# Nanobody substitutions against an archaeal GIY-YIG nuclease family protein

Target sequence: MSEKKQKVERNYFRYTLKRGNKIVYFGITNNLKRRVSEHKQVGLKFTSMSKIGPAVSRQSALNWERSSKKKYKKSHKGELPEYSNR

Starting nanobody sequence: QVQLVETGGGLVQPGGSLRLSCTASGFTVGNLDMTWYRQAPGKQRELVAVIYSGTSRANYTDSVRGRFTISRDNTKNMVYLQMNSLKPEDTAVYYCNVWDSDSWGQGTQVTVSS

The site on this archaeal GIY-YIG nuclease family protein combined helices, strands and loops. Initially, the binder's framework met target Glu38, Gln41 and Val42, while CDR1 and CDR2 reached target Tyr25 and CDR2 also touched Asn85. CDR3 lay against target Tyr12, Ile28, Arg35 and Arg58.

All structures and binding effects here are computed predictions; none was measured. Each variant was built on the best design so far, the incumbent, and compared with it. Numbering is sequential along each chain and follows no antibody scheme.

## CDR2 and CDR3 at the central site

Y52W left predicted binding essentially unchanged and was not kept. The larger CDR2 ring still rested on target Tyr25 and added Leu44, but hydrogen bonds to target Lys69 and Arg35 disappeared elsewhere, possibly offsetting that gain.

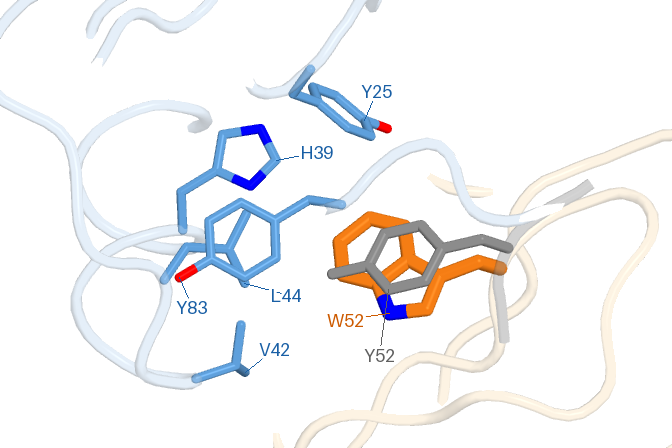
Y52W near target Tyr25 and Leu44, with the old side chain gray, the new one orange and target residues blue. The close-ups each come from a single predicted structure, whose polar contacts are dashed; the text counts only contacts that most of the models share.

R57Y+V98Y+W99D ranked about level with the incumbent, which stayed. Binder position 57 moved from target Asn85 to Tyr83, and position 98 still only grazed Arg58. Asp99 gave up tryptophan's contacts with target Arg35, Glu38 and His39 for Leu62 and a backbone hydrogen bond to Arg58, placing its charge near the like-charged Glu65. Opposing effects may have cancelled.

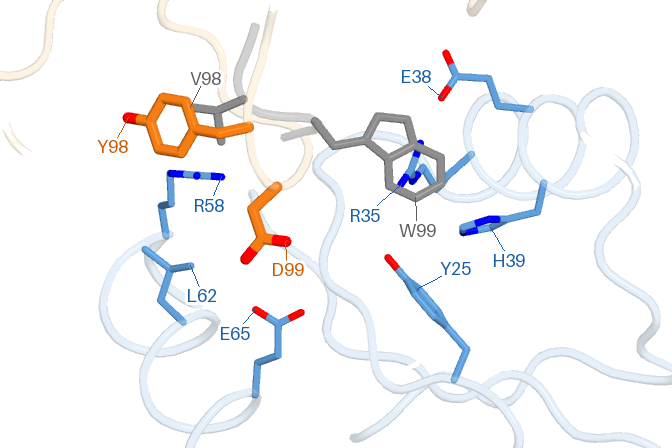
W99D and V98Y with target Arg35, Glu38, His39, Arg58, Leu62 and Glu65.

N59L strengthened the modelled interaction and became the incumbent. Asparagine at this CDR2 position had touched target Val42, whereas leucine covered both Val42 and Leu44. A nonpolar side chain probably suited this hydrophobic pair better than an amide.

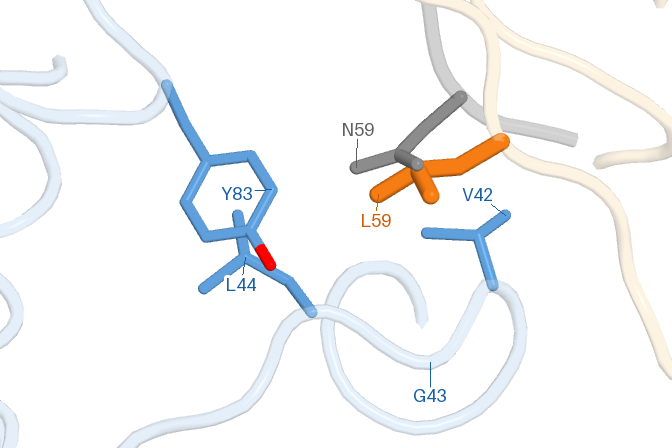
N59L beside target Val42 and Leu44.

## CDR1 and CDR3 near target Leu62

G30W+L32W+D100Q ranked far higher, and all three substitutions were carried forward. In CDR1, Trp30 made no stable contact, while Trp32 newly reached target Leu62. In CDR3, Gln100 lost aspartate's salt bridge to target Arg58 and backbone bond to Tyr12 but kept Ile28. It also met target Leu62, hydrogen-bonded to Glu65 and used its backbone to bond with Arg58. This variant alone could not apportion the credit.

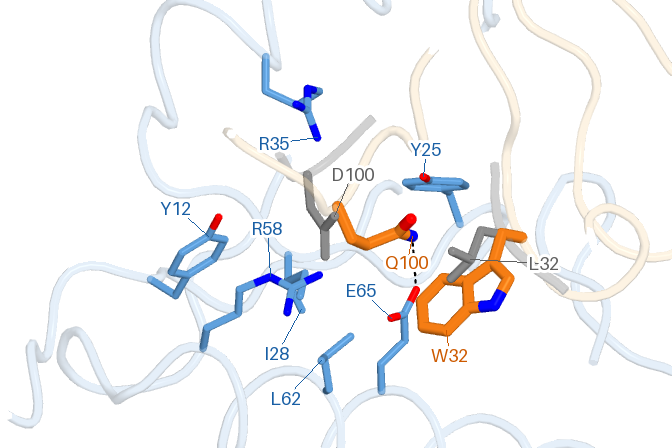
D100Q and L32W with target Tyr12, Ile28, Arg58, Leu62 and Glu65.

## CDR2 along the target's C-terminal loop

With R57I, predicted binding improved, giving a new incumbent. Binder Arg57 had formed a salt bridge and a hydrogen bond with target Glu82 and leaned on Tyr83. Isoleucine simply nestled against both, suggesting that compact packing was worth more here than pairing charges.

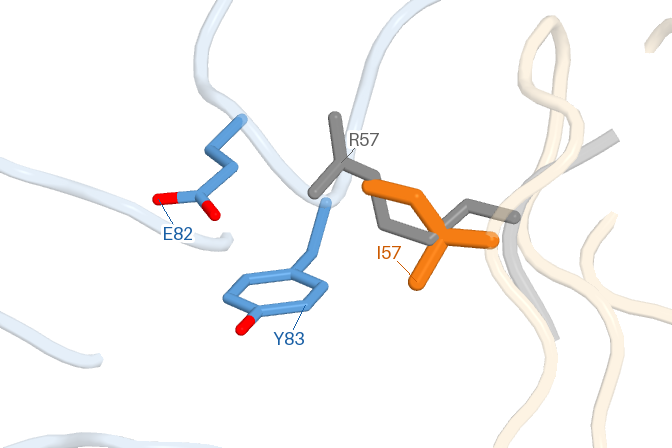
R57I beside target Glu82 and Tyr83.

S53Y underperformed in silico and was set aside. The ring lay against target Arg86, but the backbone-to-backbone hydrogen bond from binder Ser53 to target Asn85 was lost. Binder Asp33 also lost its packing against target Tyr25, so the ring may have fitted at its neighbours' expense.

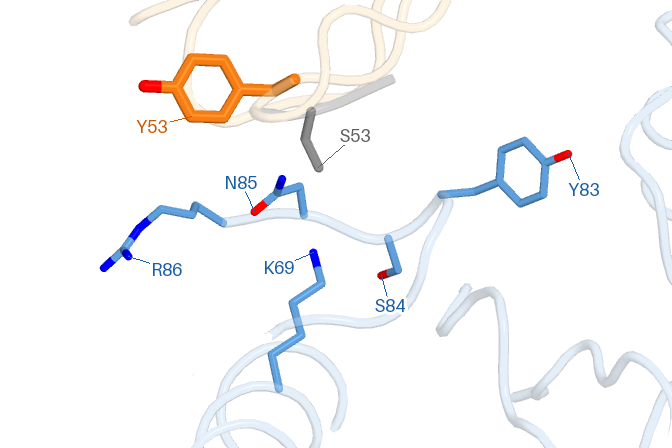
S53Y with target Lys69, Asn85 and Arg86.

## CDR3 position 102 and the surrounding interface

The predicted effect of D102S was strongly negative. Binder Asp102 had hydrogen-bonded to target Tyr12 and Asn30, which the shorter, neutral serine scarcely reached. Binder contacts with target Gln41 and Glu82 also lapsed, hinting that the aspartate helped seat the whole nanobody.

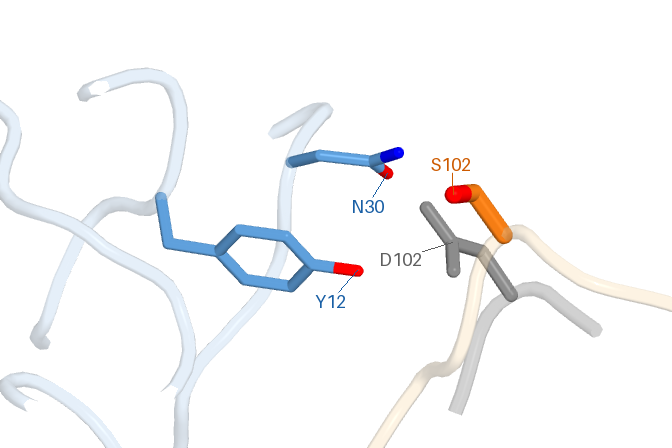
D102S beside target Tyr12 and Asn30.

D33N+L59F ranked far lower. The binder shifted position, Asn33 in CDR1 lost aspartate's hold on target Tyr25, and Phe59 kept target Val42 but not Leu44. CDR2 contacts with target Asn85 also went. Either substitution, or both, could have been responsible.

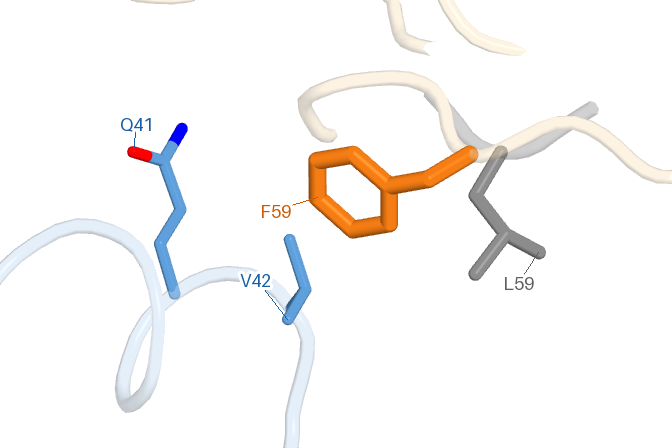
L59F near target Gln41 and Val42, with the old binder laid onto the new pose.

Predicted binding fell sharply with D102Y. Tyrosine touched and hydrogen-bonded to target Asn30 but lost the bond to Tyr12. Since both a smaller and a larger neutral residue fared badly, the carboxylate itself probably mattered.

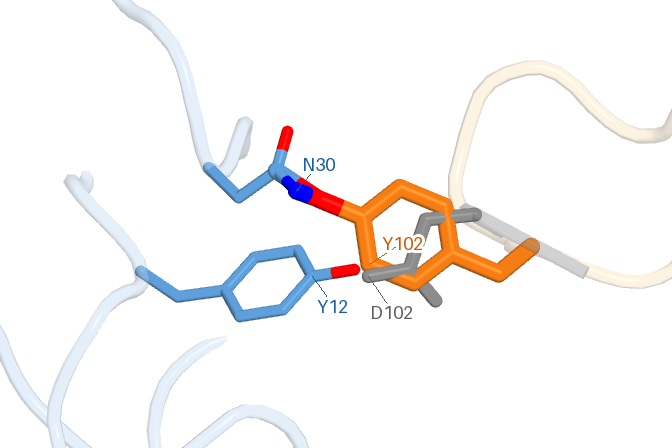
D102Y beside target Tyr12 and Asn30.

## CDR2 near target Tyr25 and Tyr83

I57Y weakened the modelled interaction. Tyrosine retained target Tyr83 but not Glu82, and binder Ser53 lost its backbone bond to target Asn85. A flat ring seemed to fit this spot less well than branched isoleucine.

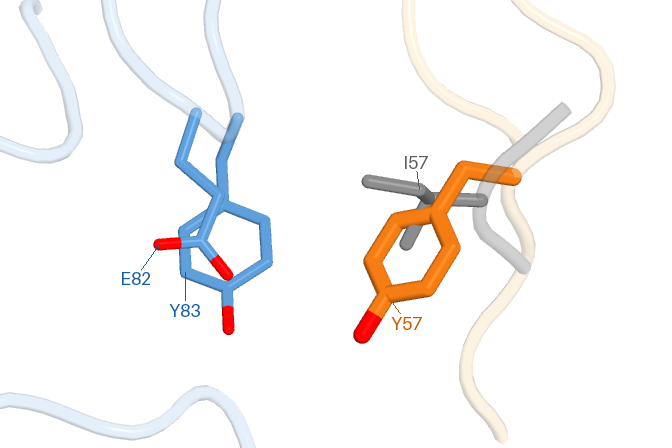
I57Y beside target Glu82 and Tyr83.

Y52F underperformed by a wide margin in silico. Phenylalanine met the same target residues as tyrosine, namely Tyr25, Leu44 and Tyr83, and the only loss was between binder Gln100 and target Leu62. The contacts did not explain so large a cost for removing a hydroxyl.

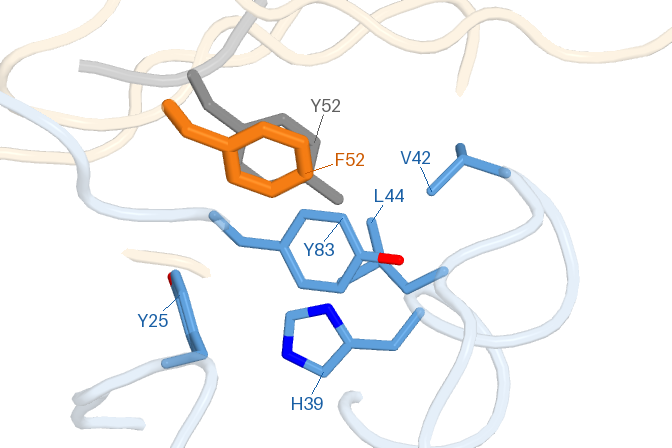
Y52F among target Tyr25, Leu44 and Tyr83.

For S53E, predicted binding was greatly reduced. Glutamate formed salt bridges with target Lys69 and Arg86, but sat near the negative Glu65 and lost serine's backbone bond to Asn85. CDR3 also lost hydrogen bonds to target Arg35 and Glu65. Repulsion and these losses plausibly outweighed the new charge pairs.

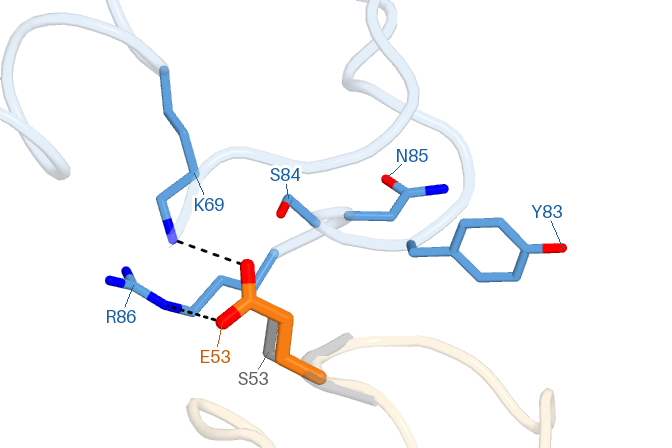
S53E with target Lys69, Asn85 and Arg86.

## CDR3 and the CDR2 turn

The reversion Q100D ranked lower. Aspartate made only a backbone hydrogen bond to target Tyr12, giving up glutamine's contacts with Ile28, Arg58, Leu62 and Glu65. This supported a share for binder Gln100 in the earlier gain, probably because its longer, neutral side chain could reach the acidic target Glu65 without repulsion.

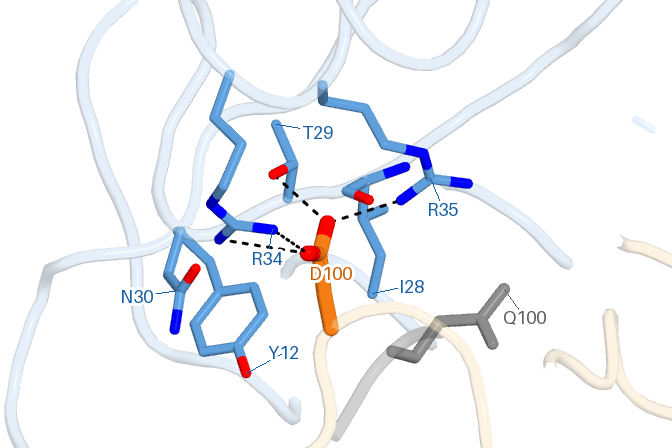
Q100D near target Tyr12 and Ile28, with the old binder laid onto the new pose.

G54L made the modelled interaction much weaker. Leucine pressed against target Asn85 and Arg86, which glycine had only brushed. However, binder Ser53 lost its bond to the backbone of target Asn85, despite gaining another to that residue, and binder Thr55 lost contact. The turn may have needed glycine's small size or flexibility.

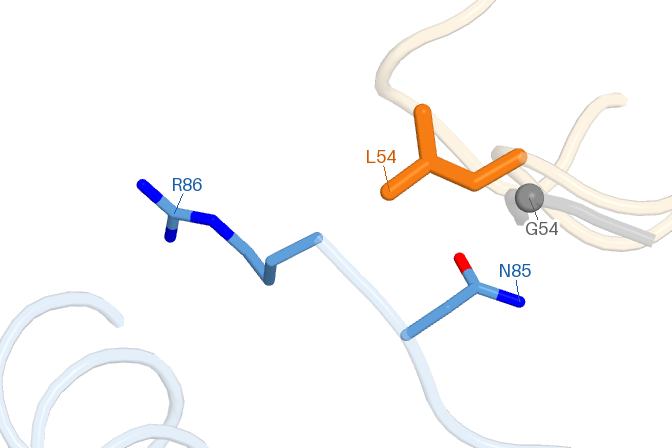
G54L beside target Asn85 and Arg86.

Y52F+G54Q had a strongly negative predicted effect. Binder Phe52 kept the same partners, Gln54 hardly reached target Leu80, Asn85 and Arg86, and binder Ser53 again lost its backbone bond. Y52F had been costly alone, so glutamine's own effect remained unclear.

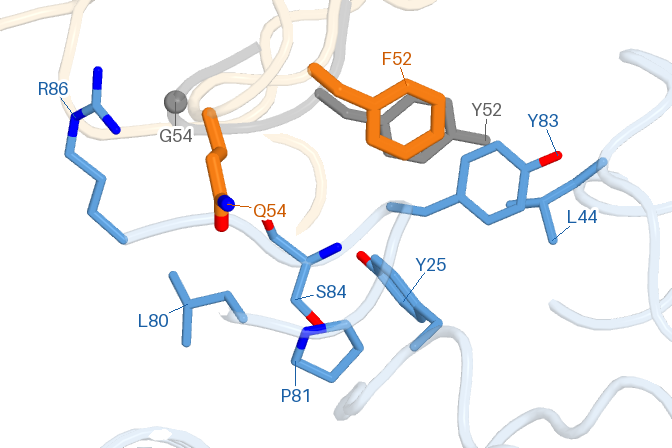
Y52F and G54Q with target Tyr25, Leu44, Leu80, Tyr83 and Arg86.

W99Y ranked far below the incumbent. Tyrosine left tryptophan's place at target Arg35, Glu38 and His39 for Ile28, Arg58, Leu62 and Glu65, the partners of binder Gln100, which lost its backbone bond to Arg58. Competition for that patch may have been the cost, since the Asp99 variant had tolerated a similar move before Gln100 was present.

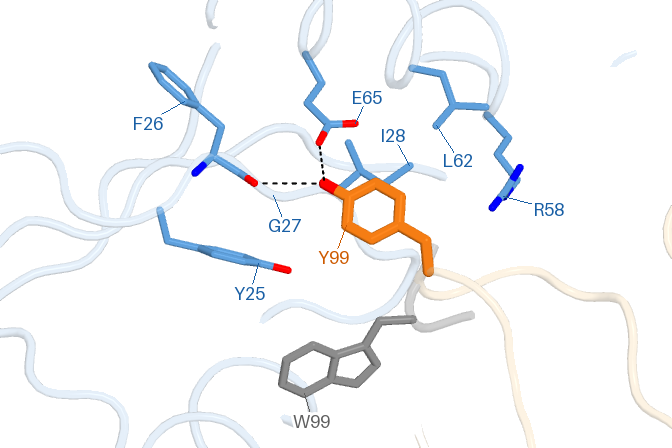
W99Y with target Ile28, Arg58, Leu62 and Glu65.

## CDR1 and CDR2 at the target's C-terminus

D33N+S53Y outperformed the incumbent in silico and replaced it. Binder Asn33 left target Tyr25 to hydrogen-bond with the Tyr83 backbone and touch Asn85. Binder Tyr53 traded serine's backbone bond for packing across target Leu80, Asn85 and Arg86. Binder Asn31 gained a backbone bond to target Arg86, and Trp32 moved from target Leu62 to Asn85. S53Y alone had ranked lower on this same incumbent, so its benefit evidently depended on D33N, which was never tried alone.

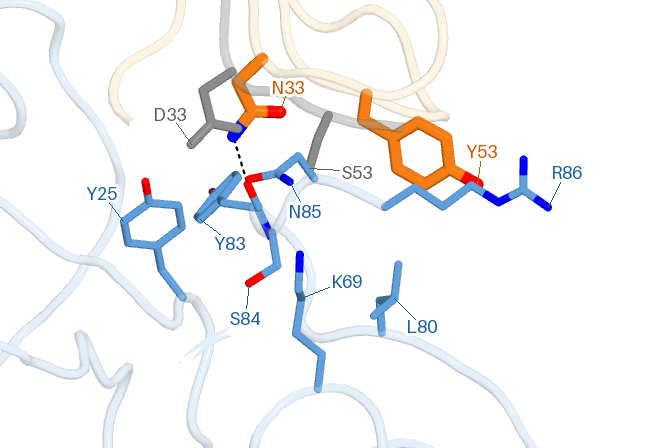
S53Y and D33N with target Tyr25, Leu80, Tyr83, Asn85 and Arg86.

## What the predictions favor against this target

That last variant was the best overall, with a confidently modelled interface and predicted binding far better than the start. It carried G30W+L32W+D33N+S53Y+R57I+N59L+D100Q.

Final sequence: QVQLVETGGGLVQPGGSLRLSCTASGFTVWNWNMTWYRQAPGKQRELVAVIYYGTSIALYTDSVRGRFTISRDNTKNMVYLQMNSLKPEDTAVYYCNVWQSDSWGQGTQVTVSS

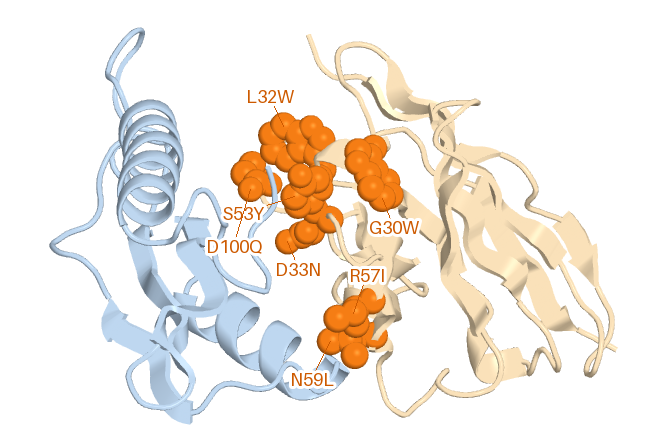
The final complex, with the target pale blue, the binder pale orange and side chains that differ from the start as orange spheres.

The predictions favor hydrophobic cover for target Val42, Leu44 and Tyr83, supplied by leucine at binder position 59 and tyrosine at 52, where tryptophan was tolerated. Binder framework residues Tyr37, Leu47 and Thr61, never varied, held target Glu38, Val42 and Gln41. Isoleucine was preferred at binder position 57, although it had no listed contact in the final model.

In CDR3, the models favor tryptophan at 99 against target Tyr25, Arg35 and His39, a long neutral amide at 100 for target Leu62 and Glu65, and a carboxylate at 102, which ended up paired with target Arg58. The target's C-terminal loop was best met by binder Asn33 and Tyr53 together, supported by Asn31 and Trp32, with glycine kept at 54.

The predictions argue against phenylalanine at binder position 52, glutamate or an unpartnered tyrosine at 53, leucine at 54, tyrosine at 57 or 99, aspartate at 100, and serine or tyrosine at 102. New salt bridges or extra packing did not reliably help when established contacts were lost in exchange.